# Mutating a nanobody against an ArsR family regulator

A histidine, its ring able to both pack and hydrogen-bond, sits on a strand of our target, a bacterial ArsR family transcriptional regulator. A nearby helix and loop complete the site. The binder is a nanobody, numbered sequentially rather than by an antibody scheme. All structures and effects here come from computational modelling, not measurement.

Target: MAKALDPHCRAFQSAIDLLARPWTGLILGLLQGGPLRFSELEERAQGVGAKTLSARLKELEARDVVARHVEAGPPVRVRYALTPRGQAFEGVAAAIERWGRVLVAEEAGPRAKTR

Starting nanobody: QVQLQESGGGLVQAGGSLRLSCVASGRDSHDFGMVWFRQAPGKERKFVAAIAKKVTALAESVKGRFTISRDNAKNTVHLQMNSLKPEDTAVYYCHSVRRRRRTMYWGKGTQVTVSS

Here is the predicted structure of the unmutated complex.
Amino acid sequence: MAKALDPHCRAFQSAIDLLARPWTGLILGLLQGGPLRFSELEERAQGVGAKTLSARLKELEARDVVARHVEAGPPVRVRYALTPRGQAFEGVAAAIERWGRVLVAEEAGPRAKTR
Amino acid sequence: QVQLQESGGGLVQAGGSLRLSCVASGRDSHDFGMVWFRQAPGKERKFVAAIAKKVTALAESVKGRFTISRDNAKNTVHLQMNSLKPEDTAVYYCHSVRRRRRTMYWGKGTQVTVSS
Repeated sequence: MAKALDPHCRAFQSAIDLLARPWTGLILGLLQGGPLRFSELEERAQGVGAKTLSARLKELEARDVVARHVEAGPPVRVRYALTPRGQAFEGVAAAIERWGRVLVAEEAGPRAKTR
Repeated sequence: QVQLQESGGGLVQAGGSLRLSCVASGRDSHDFGMVWFRQAPGKERKFVAAIAKKVTALAESVKGRFTISRDNAKNTVHLQMNSLKPEDTAVYYCHSVRRRRRTMYWGKGTQVTVSS
């Protein structure tokens, strides 16, 4: 019998849905060291197109995970930074990396099937 | 215009404690988040801790040793650093991301040196 999700399950699912979008985790990781320009993100996340990068940043802005900052002047400077909510991803990234190392180690050698 | 001023750095022996403060001066300081970064010589700047109204976050490397708190009446954020290690040696910067004003502010940094 299906049960309605409690608030903790909805929160977990919301995080999973966000991270399931391609490039989202990488963008968050790149911003953990502080603000970056769009071109710096594009360069460091080689393989992402500008349209996709822009879309992901807009989605992250809408969720208050990333903030876009414009400094007036010649020249106009635009930078993206993690908000405090976005910085909370650091612990999640570490946990994902630890689990990923386990998964790769399991695949690196022969495996006996277990039940 | 908002200015950020860090204080509380210094030299401490391993295992010791320091309390850093970041004071925001200027108007519109009541609705902002604050992030601490640190940068060791020759290394990239790294996230340490963050605080806003509904969230706190700590880097994995400092979890259990550092705590972050905010005193809204004084527009001040504190970073309590306990059980300090030599690898905590760095310049610590506070950084404010102002969503509504779409501006970024940095402090000038405060040096923390942890001797073995």

Each mutant is built on and compared with the incumbent, the best design so far. Residues belong to the binder unless marked as the target's.

## Mutant 1

Q: With T103→I, is binding tightened or loosened?

A: Seemingly neither, by prediction. In CDR3, T103 makes a backbone hydrogen bond to target H69, while isoleucine only brushes target H69 and V70. That bond appears dispensable.

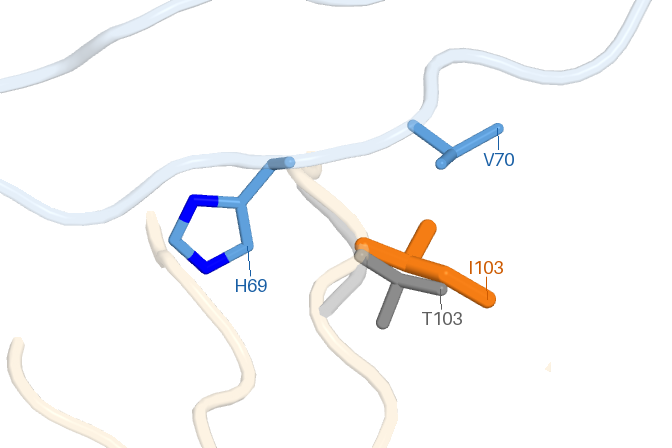
T103→I beside target H69 and V70, with the old side chain gray, the new one orange and target residues blue. Only one of the repeated predictions is pictured each time, with dashes for its possible hydrogen bonds; the text follows the consensus of the predictions, so the two can differ.

## Mutant 2

Q: Briefly, what is the expected effect of A57→T/R99→T/R102→L?

A: Much weaker predicted binding, with no reliable pose. In the incumbent, CDR2's A57 rests on target A88, while CDR3's R99 and R102 form salt bridges with target D64 and E61. Removing both positive charges may hurt, but no mutation is isolated.

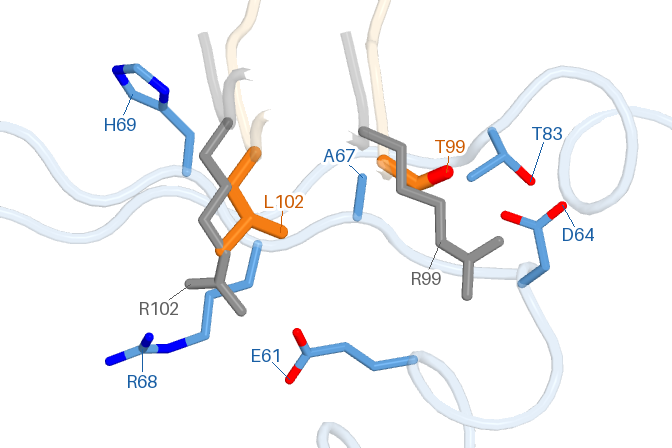
R102→L and R99→T near target E61, D64, R68 and H69.

## Mutant 3

Q: Would you expect A50→D/R98→D/R99→F to loosen the hold?

A: Yes, the predicted hold loosens greatly, and the placement becomes uncertain. CDR2's A50 lies against target P84 and Q87, a snug place for a charge. R98 grazes target H69, and R99 pairs with target D64. Burying aspartate could be costly, though blame cannot be assigned.

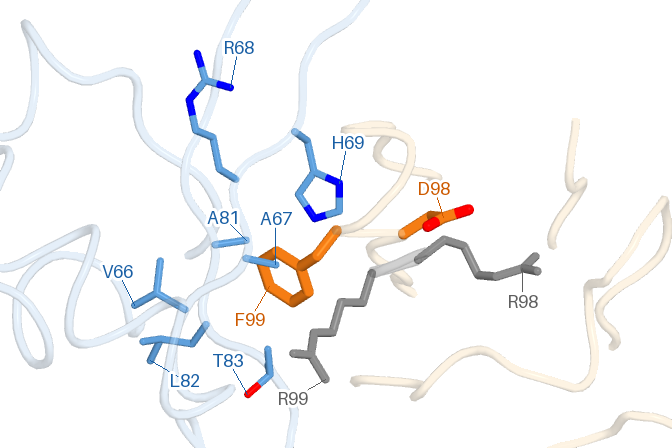
R99→F and R98→D, laid onto the incumbent's pose, near target A67, R68 and H69.

## Mutant 4

Q: True or false: T103→H would boost affinity.

A: False; predicted affinity stays level. Histidine gives up the backbone hydrogen bond and only skims target H69. The salt bridge from R102 to target E61 also goes, suggesting neither link is essential.

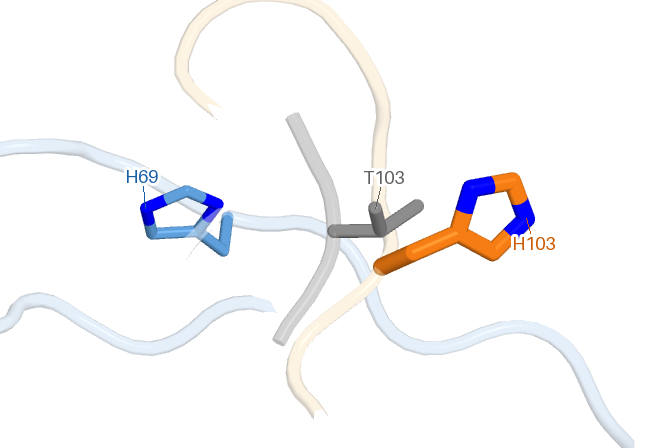
T103→H beside target H69.

## Mutant 5

Q: Does L58→S tighten or loosen binding?

A: It loosens it, by prediction, leaving no trustworthy pose. CDR2's L58 hardly reaches target E90, so contacts do not explain this. Leucine may support the nanobody's own structure.

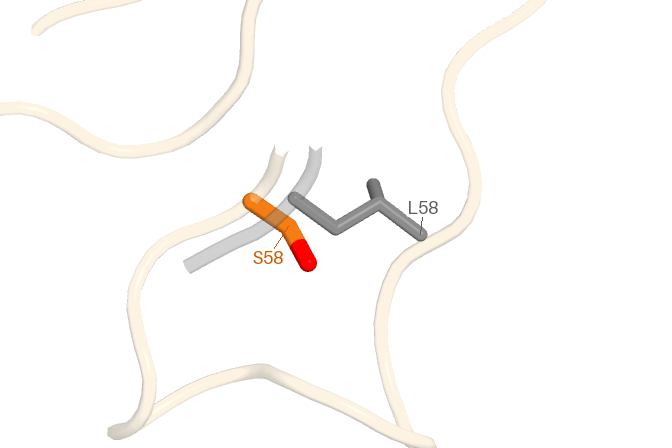
L58→S, with no target residue close enough to draw.

## Mutant 6

Q: In short, what should I51→G do to binding?

A: It is expected to diminish it, and the complex cannot be placed with confidence. I51 only grazes target P84. Glycine may leave a cavity and make CDR2 too flexible.

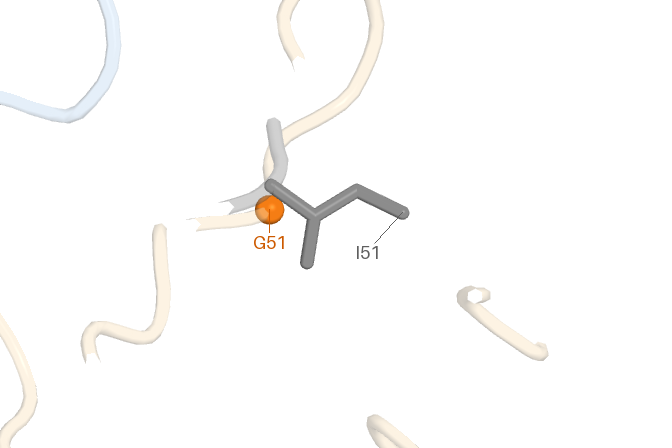
I51→G, with no target residue within drawing range.

## Mutant 7

Q: Would I51→P/L58→I/A59→P loosen the grip?

A: Yes, severely in the model, with no dependable pose. The original residues make only glancing contact: I51 with target P84, L58 and A59 with target E90. Prolines restrict the backbone and may distort CDR2, although their effects are not isolated.

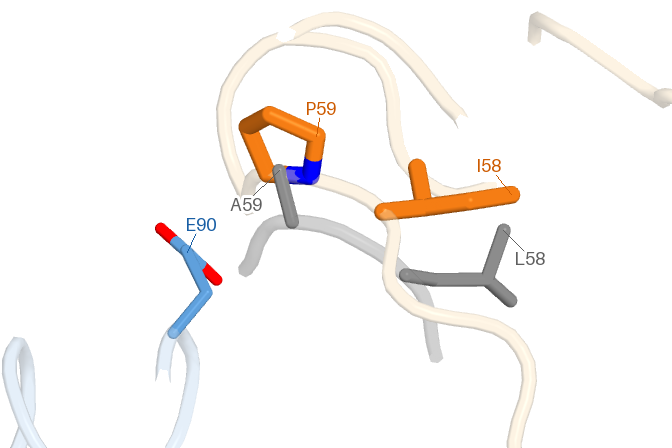
A59→P and L58→I near target E90.

## Mutant 8

Q: True or false: M104→T would raise affinity.

A: False; predicted affinity falls, and the pose is uncertain. CDR3's M104 nestles against target P35, H69 and R79. Short, polar threonine probably cannot fill that space as flexible methionine does.

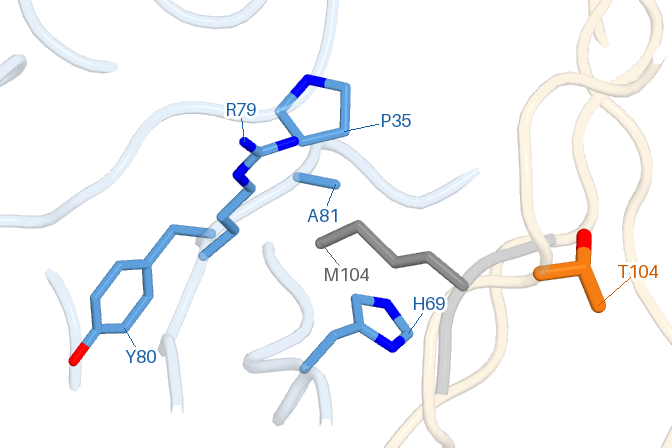
M104→T among target P35, H69, R79 and A81.

## Mutant 9

Q: With V55→I, is binding tighter or looser?

A: Apparently neither, in the model. CDR2's V55 leans on P84 and R85 of the target helix. Isoleucine keeps only R85, and its extra carbon brings no evident benefit.

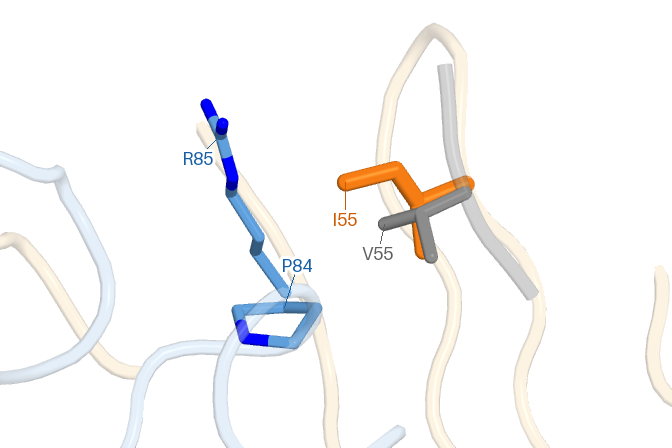
V55→I beside target P84 and R85.

## Mutant 10

Q: What effect is expected from A50→Q?

A: Essentially none on predicted binding. Glutamine keeps alanine's contacts with target P84 and Q87 and hydrogen-bonds to the P84 backbone. M104 gains a backbone bond to target V70 and contact with target E71. However, V35, V55 and A57 lose their packing on target Q87, R85 and A88, respectively, so gains and losses may cancel.

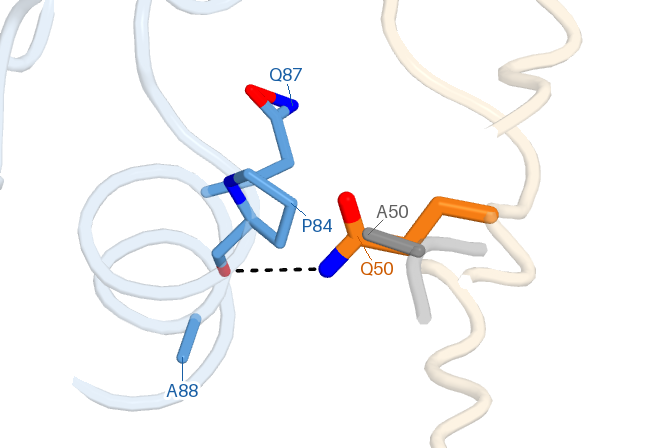
A50→Q beside target P84, Q87 and A88.

## Mutant 11

Q: Would you expect H95→K/R102→T/M104→L to weaken the hold?

A: Yes, the modelled hold weakens sharply, and no convincing pose emerges. In the incumbent, H95 and M104 both press on target P35, while R102 bonds to target E61, H69 and V70. Disturbing several CDR3 supports together may be too much; individual costs are unknown.

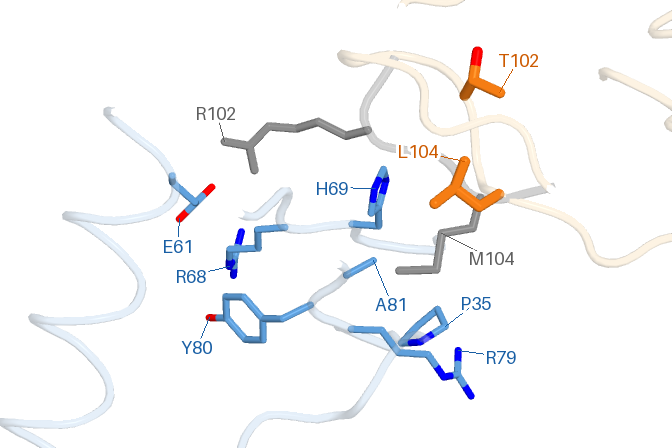
M104→L and R102→T, laid onto the incumbent's pose, near target P35, E61, H69 and R79.

## Mutant 12

Q: True or false: A57→V/L58→Y/V97→I would boost affinity.

A: False; computed affinity is about level. V57 adds target Q87 to its contact with target A88, but V35 loses that glutamine. Y58, like leucine, skims target E90, and I97, like valine, rests on target H69. The starting design remains the incumbent.

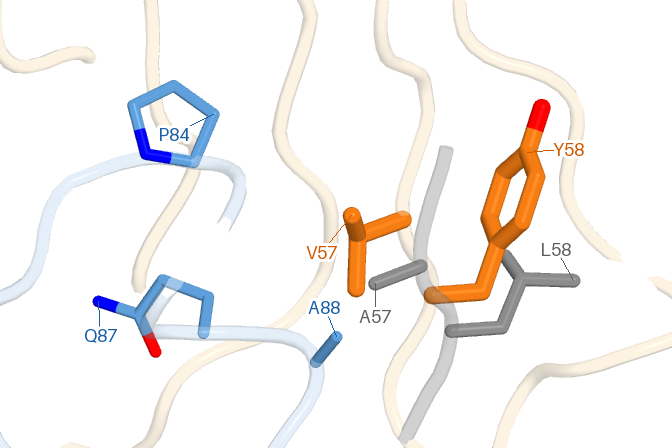
A57→V and L58→Y near target P84, Q87 and A88.

## Mutant 13

Q: With V97→I alone, is binding tightened or loosened?

A: Tightened, by the look of the prediction, making this the new incumbent. The CDR3 side chain trades packing on target H69 for light touches on target A67, L82, T83 and P84. It may fit better between strand and helix, though such faint contacts explain little.

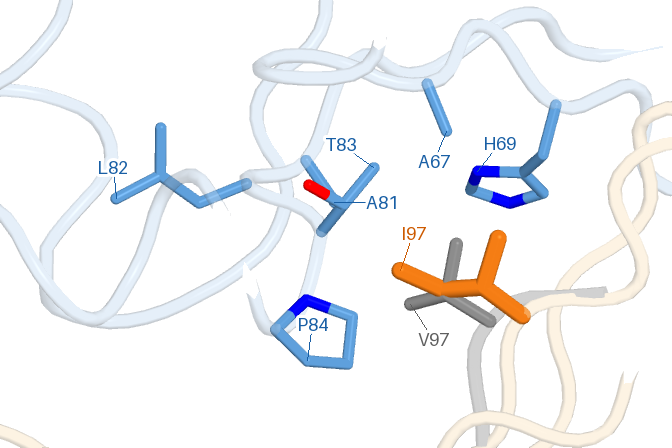
V97→I among target A67, H69, L82, T83 and P84.

## Mutant 14

Q: What should A52→S do?

A: It is expected to enhance binding, and joins I97 in the incumbent. In CDR2, serine sits against target P84 just as alanine does. Its hydroxyl gains no hydrogen bond to the target, so the contacts leave the improvement unexplained.

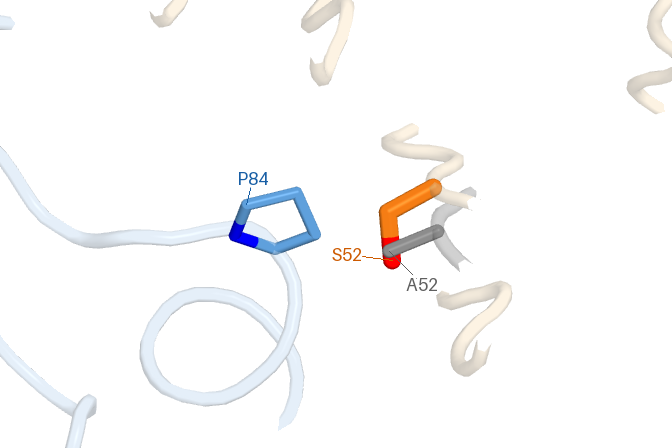
A52→S beside target P84.

## Mutant 15

Q: Would you expect V55→L/A57→V/R99→Y to loosen the hold?

A: No, the predicted hold tightens, and all three mutations carry forward. L55 retains target P84 and R85, and V57 retains target A88, perhaps covering the helix more fully. Y99 exchanges the salt bridge to target D64 for light contact with target D64, H69, T83 and P84, while E60 loses target A94. Credit belongs to the combination, which evidently manages without that bridge.

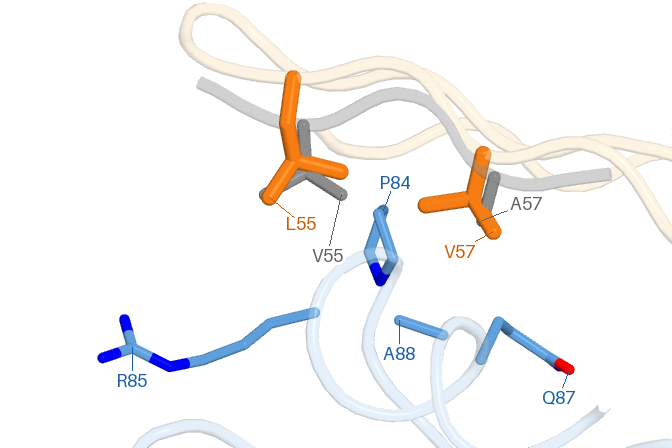
V55→L and A57→V along target P84, R85, Q87 and A88.

## Mutant 16

Q: True or false: T103→L would increase affinity.

A: False; predicted affinity drops steeply. In this incumbent, T103 only brushes target H69 and V70, whereas leucine packs against H69. The added contact does not explain the loss. Isoleucine and histidine were tolerated earlier, so leucine's shape or the altered background may matter.

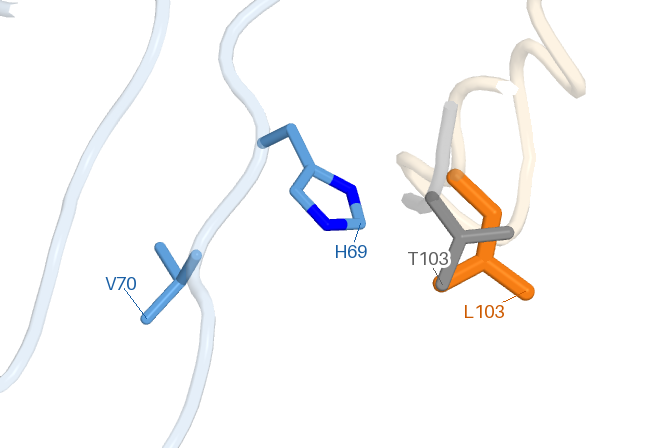
T103→L beside target H69 and V70.

## Mutant 17

Q: Does L55→M tighten or loosen binding?

A: It loosens it greatly, by prediction. Methionine keeps target R85 but leaves target P84. In CDR3, T103 regains a backbone hydrogen bond to target H69, while M104 loses its backbone pairing with target V70. Isoleucine also left P84 without penalty, so a wider shift of the interface may be responsible.

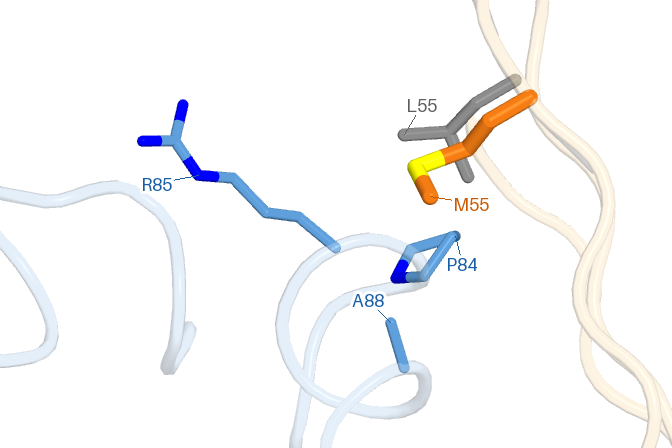
L55→M near target P84, R85 and A88.

## The overall best design

Mutant 15, carrying A52→S/V55→L/A57→V/V97→I/R99→Y, is predicted to bind far better than the start, with a confidently modelled interface.

Final nanobody: QVQLQESGGGLVQAGGSLRLSCVASGRDSHDFGMVWFRQAPGKERKFVAAISKKLTVLAESVKGRFTISRDNAKNTVHLQMNSLKPEDTAVYYCHSIRYRRRTMYWGKGTQVTVSS

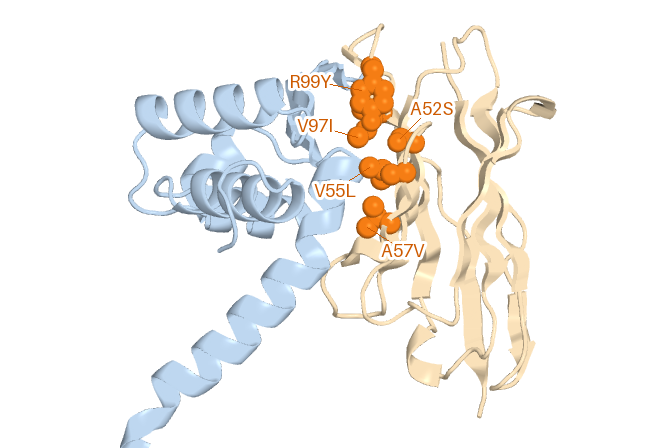
The final complex, with the target pale blue, the binder pale orange and changed side chains as orange spheres.

## What this target wants

Along the target helix from P84 to G91, the predictions favor compact, mostly nonpolar side chains: alanine at binder position 50, serine at 52, and leucine at 55 with valine at 57, a pair that succeeds alongside tyrosine at 99. Binder V35, F47 and E60 complete this patch.

At the target strands, they favor long, flexible M104 lying against H69, E71, R79 and A81. Binder R102 and M104 both pair with the backbone of target V70, and isoleucine is preferred to valine at 97. Binder H95, M104 and W106 surround target loop residue P35, while F37 and R45 meet target G33. The final model needs no salt bridge.

The predictions disfavor stripping the bulk from binder I51 or L58, despite their scant target contact, and placing threonine at 104. In the final background, they also disfavor leucine at 103 and methionine at 55. CDR2 prolines and added aspartates warrant caution, though they appear only in combinations.